# A helical minibinder against FliJ

The starting design is a minibinder of 67 residues that lays its first and third helices against a helical surface of FliJ, a flagellar export protein from Planktomarina.

Target sequence: MSRKARLYELMVKRENIELRRKAEVLNELISDQDVLRDLDQKLARMVEENQLEPGPQSVQTLRSKAWYGREMARQQEFTANRLEFLGQEIVTNRNLLAQNKNKERIIADKALEHRKAVALDNDQRAETLMPSKPHSRRF

Starting design: MSPSIKNLIELLLLVLDRFRDRRRLRDERRRRAIDRAMDDLEEAARSDDEDSAFEAMLRAFDVIFDA

Here is the predicted structure of the unmutated complex.
Amino acid sequence: MSRKARLYELMVKRENIELRRKAEVLNELISDQDVLRDLDQKLARMVEENQLEPGPQSVQTLRSKAWYGREMARQQEFTANRLEFLGQEIVTNRNLLAQNKNKERIIADKALEHRKAVALDNDQRAETLMPSKPHSRRF
Amino acid sequence: MSPSIKNLIELLLLVLDRFRDRRRLRDERRRRAIDRAMDDLEEAARSDDEDSAFEAMLRAFDVIFDA
Repeated sequence: MSRKARLYELMVKRENIELRRKAEVLNELISDQDVLRDLDQKLARMVEENQLEPGPQSVQTLRSKAWYGREMARQQEFTANRLEFLGQEIVTNRNLLAQNKNKERIIADKALEHRKAVALDNDQRAETLMPSKPHSRRF
Repeated sequence: MSPSIKNLIELLLLVLDRFRDRRRLRDERRRRAIDRAMDDLEEAARSDDEDSAFEAMLRAFDVIFDA
């Protein structure tokens, strides 16, 4: 195995490790998105359910309810903002993963072409050093 | 304590558990904060005290969004 062929093997292995790491990051981001979507939906329902209801209520109850409603709405806003940022991160990481896959394919193709070139050169050198009689192939 | 608050506590526990499973090496301080927030939520759920639940939820939200 030539030194260049060994170098190509190491380059492919390095790209494969990076591919796996990027895929793990992407899976974590998607999992986070799923749970935050659930949180966003629950907070939206709680804000809607906290609308004013008829009936007598104490000043303390009304103050607590108003603060509770504002706090849930504030947390929903944070969740929605995080979801927007997370969506952008997911797109970015999908693009990086695709670039890494393409890079690995290009390196693997170059390794294969080098292997073919070495094999052809070895065949040509063997013919030059030990000339053989012409032979025919029936197929 | 209202069923809506109990359901939100359970969802916050699920979110915190998800975030705890993230990469550990850079986030040991964050992991401790998550564990503490989860403990507070669980205690509040057992106590059936809405004031304690609300405070535990606020701390849980701070941990979730301060990462």

On binder helix 1, L8, L11, L12, V15 and F19 follow a stretch of FliJ from D32 to M46, with S4 and R18 making hydrogen bonds near either end. R22, in the following loop, pairs with target D32. On binder helix 3, F54, L58, F61 and F65 cover a patch running from target W67 to R82.

All structures and binding effects described here come from computation, not from experiment. Each variant carries one mutation in the binder and is compared with the parent sequence, the best design up to that point.

## The loop and helix 1

R22W makes predicted binding much weaker. The parent's arginine forms a salt bridge with target D32, whereas the tryptophan variant cannot be placed on FliJ with confidence. A large, rigid ring may be hard to accommodate beside this acidic surface, but without a reliable structure that remains a guess.

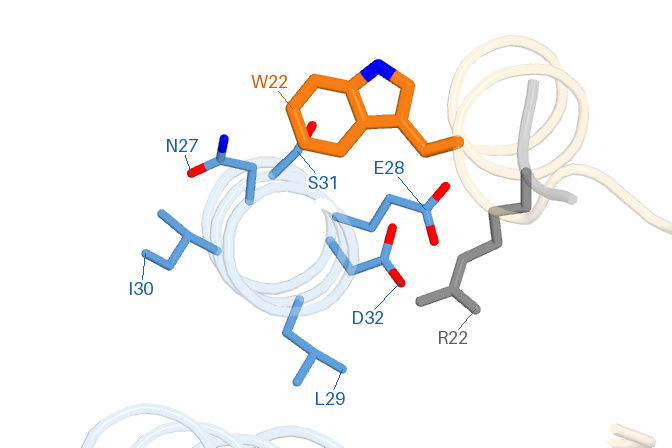
R22W laid onto the earlier design's pose near target E28, L29 and D32, with the old side chain in gray, the new one in orange and target residues in blue. In every panel, a dashed line is a polar contact in that particular model; a bond that most other predictions lack is treated as absent in the text.

With L8I, computed binding stays about level. Isoleucine rests against target K42, L43 and M46 just as leucine does, with some reshuffling of contacts elsewhere. This spot appears to accept either shape of hydrocarbon side chain. The parent keeps its leucine.

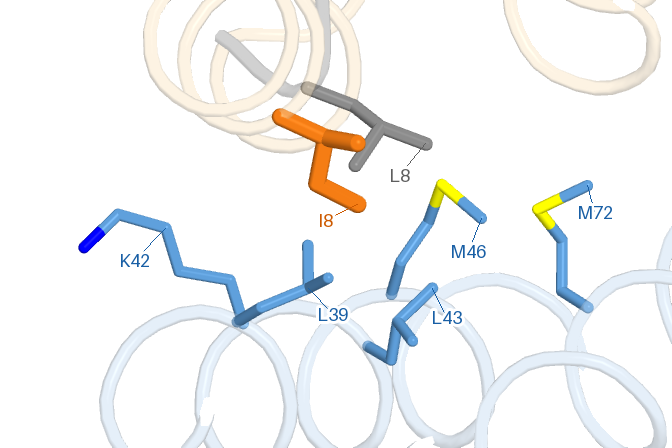
L8I beside target K42, L43 and M46.

R22S is favored by the calculation. Serine gives up the salt bridge to target D32 and hydrogen-bonds to target E28 instead. Elsewhere, binder S4 gains hydrogen bonds to target K42, while binder R18 loses its bond to target S31. The salt bridge is evidently dispensable, so its loss alone is unlikely to explain the tryptophan result. A small polar residue may simply let the loop settle more comfortably. R22S joins the parent sequence.

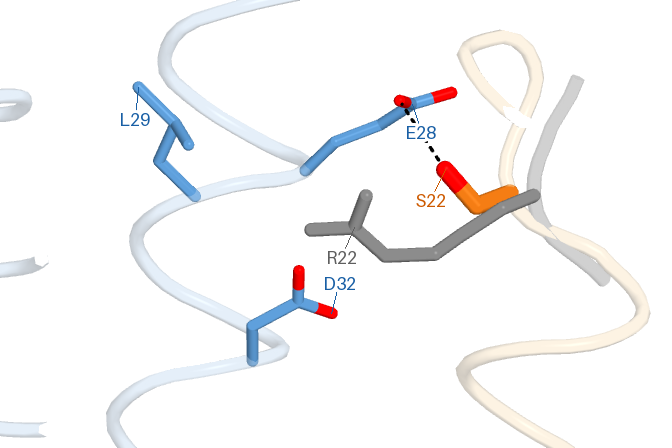
R22S with target E28, L29 and D32.

## The contact faces of helices 1 and 3

L58D is expected to hurt badly. Leucine lies against target W67 and E71, and aspartate replaces that packing with a negative charge close to E71. Repulsion and the loss of a nonpolar surface probably both contribute. The hydrogen bonds from binder S4 to target K42 also disappear. The mutation is dropped.

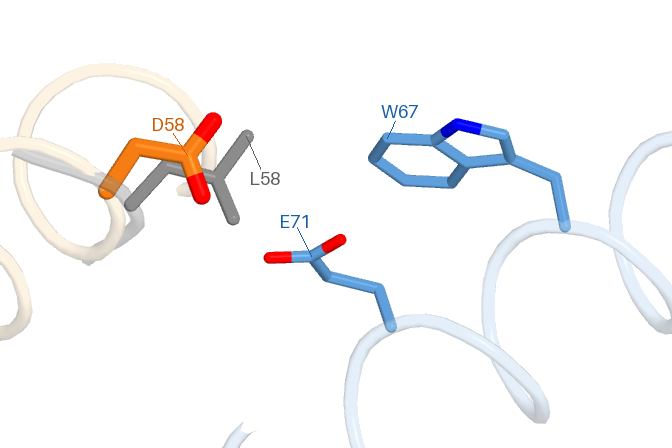
L58D next to target W67 and E71.

Computed binding falls sharply with L12F. The parent's leucine touches target L39, in the middle of the hydrophobic stretch, but the variant yields no dependable bound arrangement. Phenylalanine is also hydrophobic, which suggests a problem of size or shape, either at the interface or within the binder's own fold. Leucine stays.

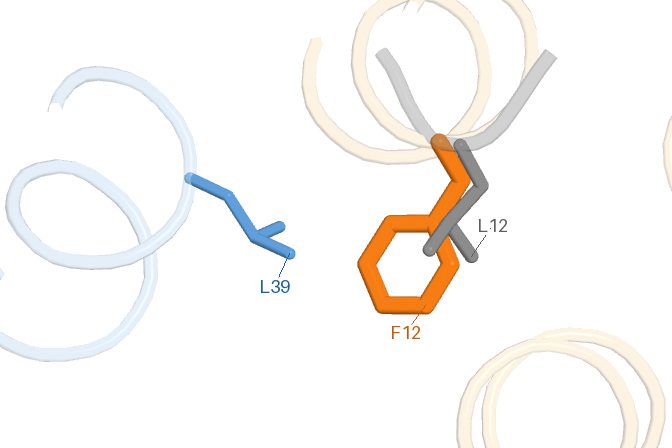
L12F and target L39.

For L11A, predicted binding is stronger. Leucine reaches target D38, L39 and K42, while alanine keeps L39 and K42 and no longer touches the acidic D38. Binder N7 now meets target K42, binder V15 reaches target L36, and binder S4 trades its hydrogen bonds to target K42 for one to E49. Binder F54 loses touch with target W67.

One reading is that a methyl group, which also suits a helix well, lets helix 1 seat better than the bulkier leucine allows. L11A is carried forward, so the parent sequence now contains R22S/L11A.

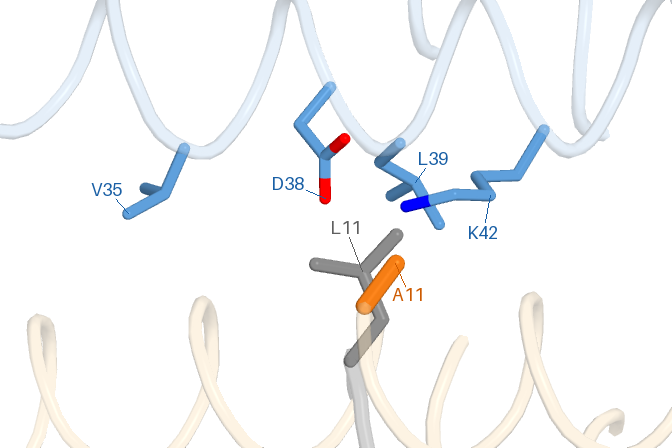
L11A among target V35, D38, L39 and K42.

F54Y is neither favored nor disfavored by the calculation. In the current parent, phenylalanine nestles against target M46, Y68 and M72, and tyrosine keeps the same partners. The shared aromatic ring seems to do the work, with no evident gain from the hydroxyl. Phenylalanine is retained.

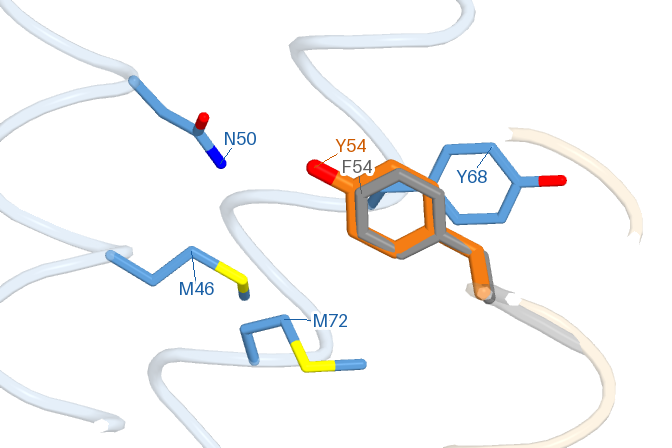
F54Y with target M46, N50, Y68 and M72.

## Around target Y68, D38 and E28

D51E leaves predicted binding essentially unchanged. Aspartate at this helix 3 position only grazes target Y68, and glutamate does no more. Lengthening the side chain while keeping its charge brings no new partner within reach, and the mutation is not adopted.

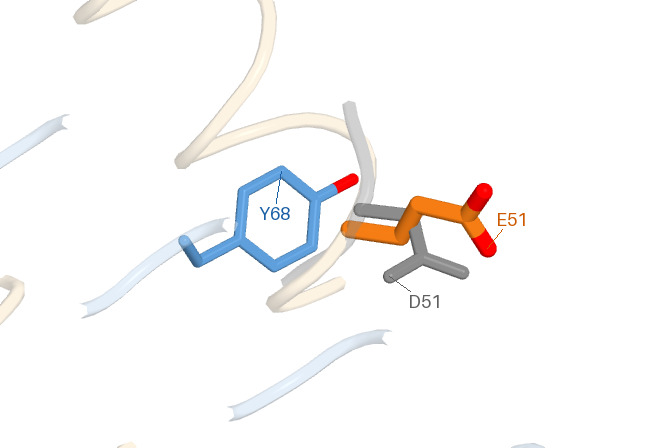
D51E near target Y68.

L14R is expected to make little difference. Leucine, on the flank of helix 1, only brushes target V35 and D38. Arginine forms a salt bridge with D38 but also comes close to the positive charge of target K42. Attraction and repulsion may cancel, or the position may be too exposed for either to matter much. The parent is unchanged.

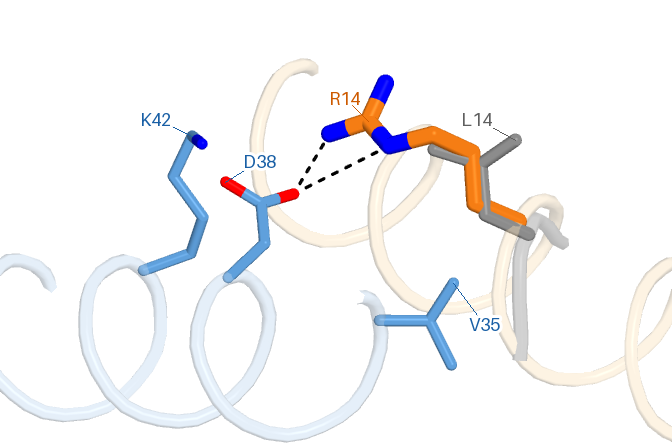
L14R with target V35, D38 and K42.

Computed binding holds steady with R24M. This loop arginine has only glancing contact with target E28, L29 and E89, and methionine just skims E28. Despite the nearby acidic residues, the positive charge appears to contribute little. The variant is set aside.

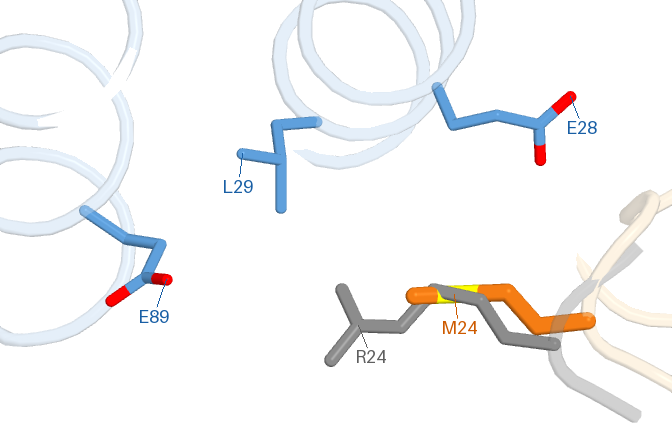
R24M near target E28, L29 and E89.

R24A likewise has no clear effect on predicted binding. Alanine makes no lasting contact with FliJ, and the hydrogen bond from binder S22 to target E28 is lost. This suggests that the long side chain at 24 is unnecessary, and also that the advantage of serine at 22 does not rest on that bond alone. Arginine remains in the parent.

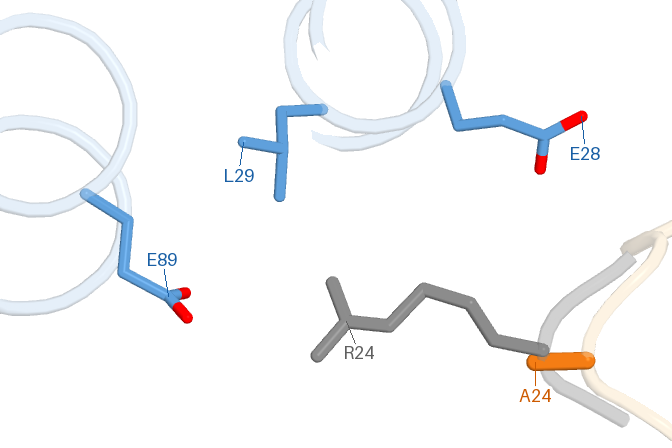
R24A with target E28, L29 and E89.

The calculation is indifferent to L14F. Like leucine, phenylalanine makes only faint contact with target V35 and D38. Extra hydrophobic area presumably offers little where there is no surface close enough to bury it against, and the mutation is not kept.

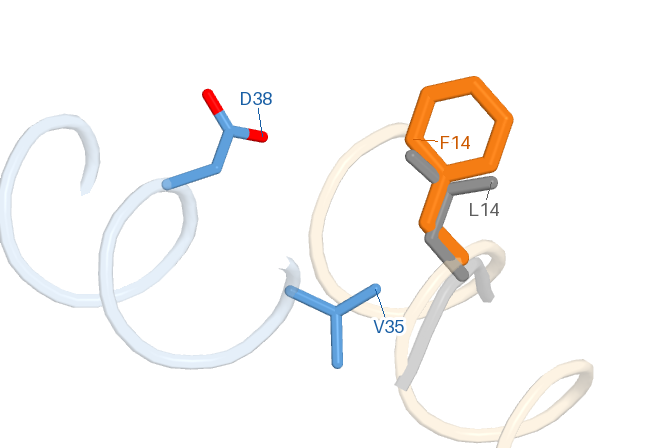
L14F beside target V35 and D38.

## Along helix 1 and across to helix 3

V15P is strongly disfavored by the calculation. Valine sits on target V35, L36 and L39, whereas proline meets L39 and K42 in a shifted pose. Binder N7 and L8 come away from target K42, and L8 also leaves target L43. New contacts, including binder I5 with target Y68 and binder F19 with target V35, do not compensate.

Proline lacks the backbone NH needed for helical hydrogen bonding, so it probably distorts helix 1 and pulls its side chains out of register. Valine stays.

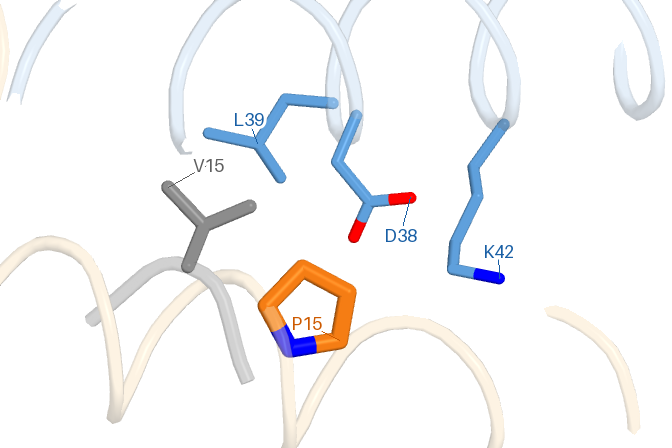
V15P with target D38, L39 and K42, the old binder laid onto the new pose.

With R18Q, predicted binding is about the same. In the parent, arginine forms salt bridges with target E28 and D32, hydrogen-bonds to the E28 backbone, and lies along E28, S31, D32 and V35. Glutamine preserves the backbone bond and most of the packing, and it hydrogen-bonds to D32. Meanwhile, binder R24 picks up a salt bridge to target E28. A neutral hydrogen-bond donor therefore seems sufficient, perhaps with help from the loop. The parent keeps arginine.

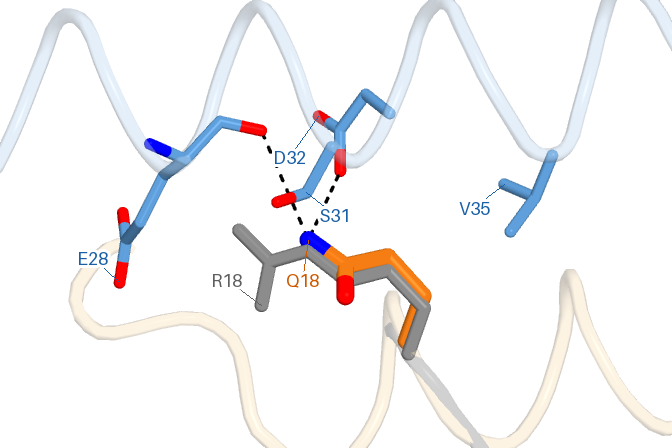
R18Q among target E28, S31, D32 and V35.

R18F brings computed binding down. The ring still touches target S31 and D32 but makes none of arginine's hydrogen bonds or salt bridges. Binder R23 loses its hold on target E28 and binder V15 leaves target L36, although binder L14 and M57 gain some packing. Taken with the glutamine result, this suggests that hydrogen bonding matters more at 18 than positive charge itself. The variant is discarded.

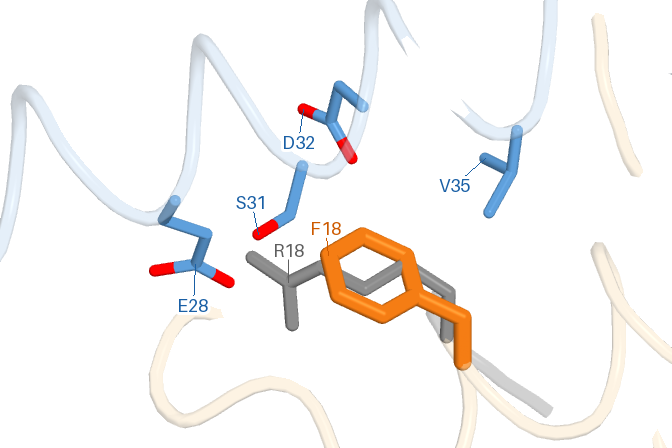
R18F against target E28, S31, D32 and V35.

L14S is expected neither to help nor to hurt. Leucine's marginal contact with target V35 and D38 shrinks to a light touch on V35. Charged, aromatic and small polar replacements all behave alike here, which points to a position that contributes little to the interface. Leucine is left in place.

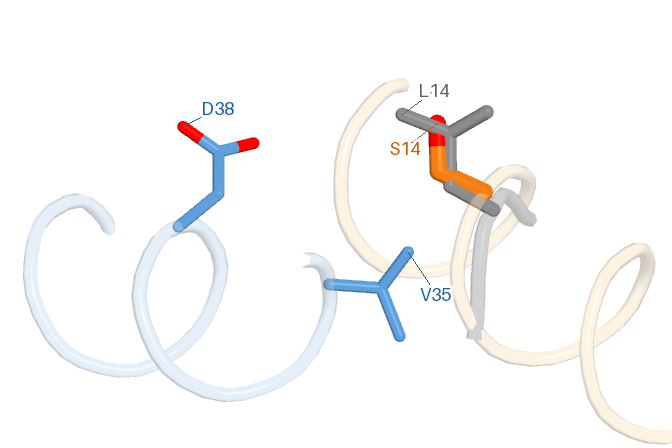
L14S near target V35 and D38.

Computed binding hardly moves with L58V. In the current parent, leucine contacts target W67 and M72, while the shorter valine rests against target E71. Valine thus sits beside the same glutamate as aspartate does, without the penalty. Charge or polarity, more than shortening, is the likely trouble with L58D. The parent retains leucine.

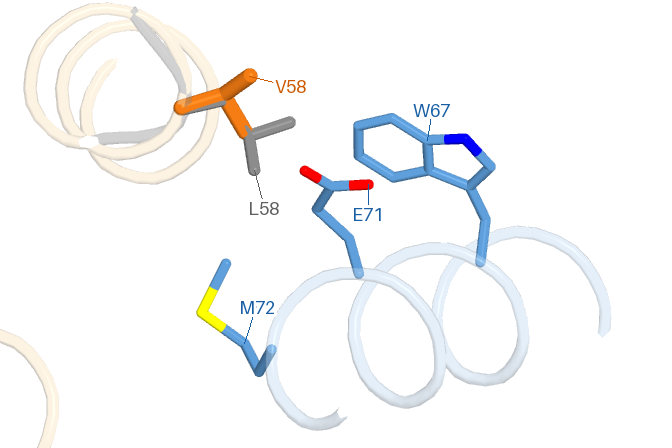
L58V with target W67, E71 and M72.

N7Q gives predicted binding comparable to the parent's. Glutamine keeps asparagine's contact with target K42 and reaches far enough to hydrogen-bond to target R45, while binder R23 gains a contact with target E24. The added bond brings no clear benefit, possibly because exposed polar groups are already well satisfied by water. The mutation is not carried forward.

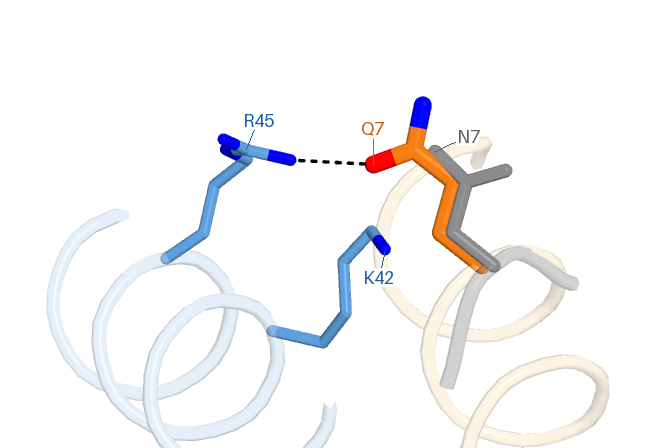
N7Q beside target K42 and R45.

## The interface as a whole

The best design overall is R22S/L11A. Its predicted binding is much stronger than that of the starting design, and its interface is modelled with confidence.

Final design: MSPSIKNLIEALLLVLDRFRDSRRLRDERRRRAIDRAMDDLEEAARSDDEDSAFEAMLRAFDVIFDA

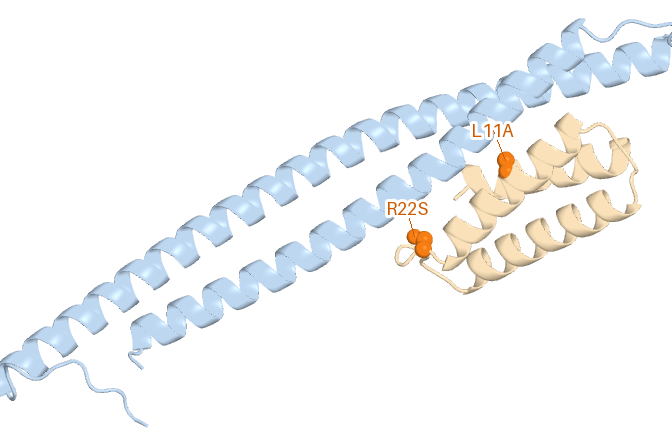
The final complex, with the target in pale blue, the binder in pale orange and the side chains changed by R22S/L11A as orange spheres.

The predictions favor an unbroken helix 1 that presents modest nonpolar side chains to target V35, L36, L39, L43 and M46. On the binder, that means leucine or isoleucine at 8, alanine at 11, leucine at 12 and valine at 15. On helix 3, phenylalanine or tyrosine suits 54, and leucine or valine suits 58. Binder F61, against target L39, L43, M72 and Q75, and binder F65, against target F78, T79 and R82, complete the modelled interface. Neither is mutated here, so their individual importance is untested.

Near target E28 and D32, the calculation prefers a hydrogen-bond donor such as arginine or glutamine at binder position 18, and the small, polar serine at 22. Binder positions 7, 14, 24 and 51 tolerate the replacements tried, and an extra salt bridge or hydrogen bond at these margins brings no clear predicted gain. The changes to avoid, by these predictions, are large aromatic rings at 12, 18 and 22, proline at 15, and a negative charge at 58 beside target E71.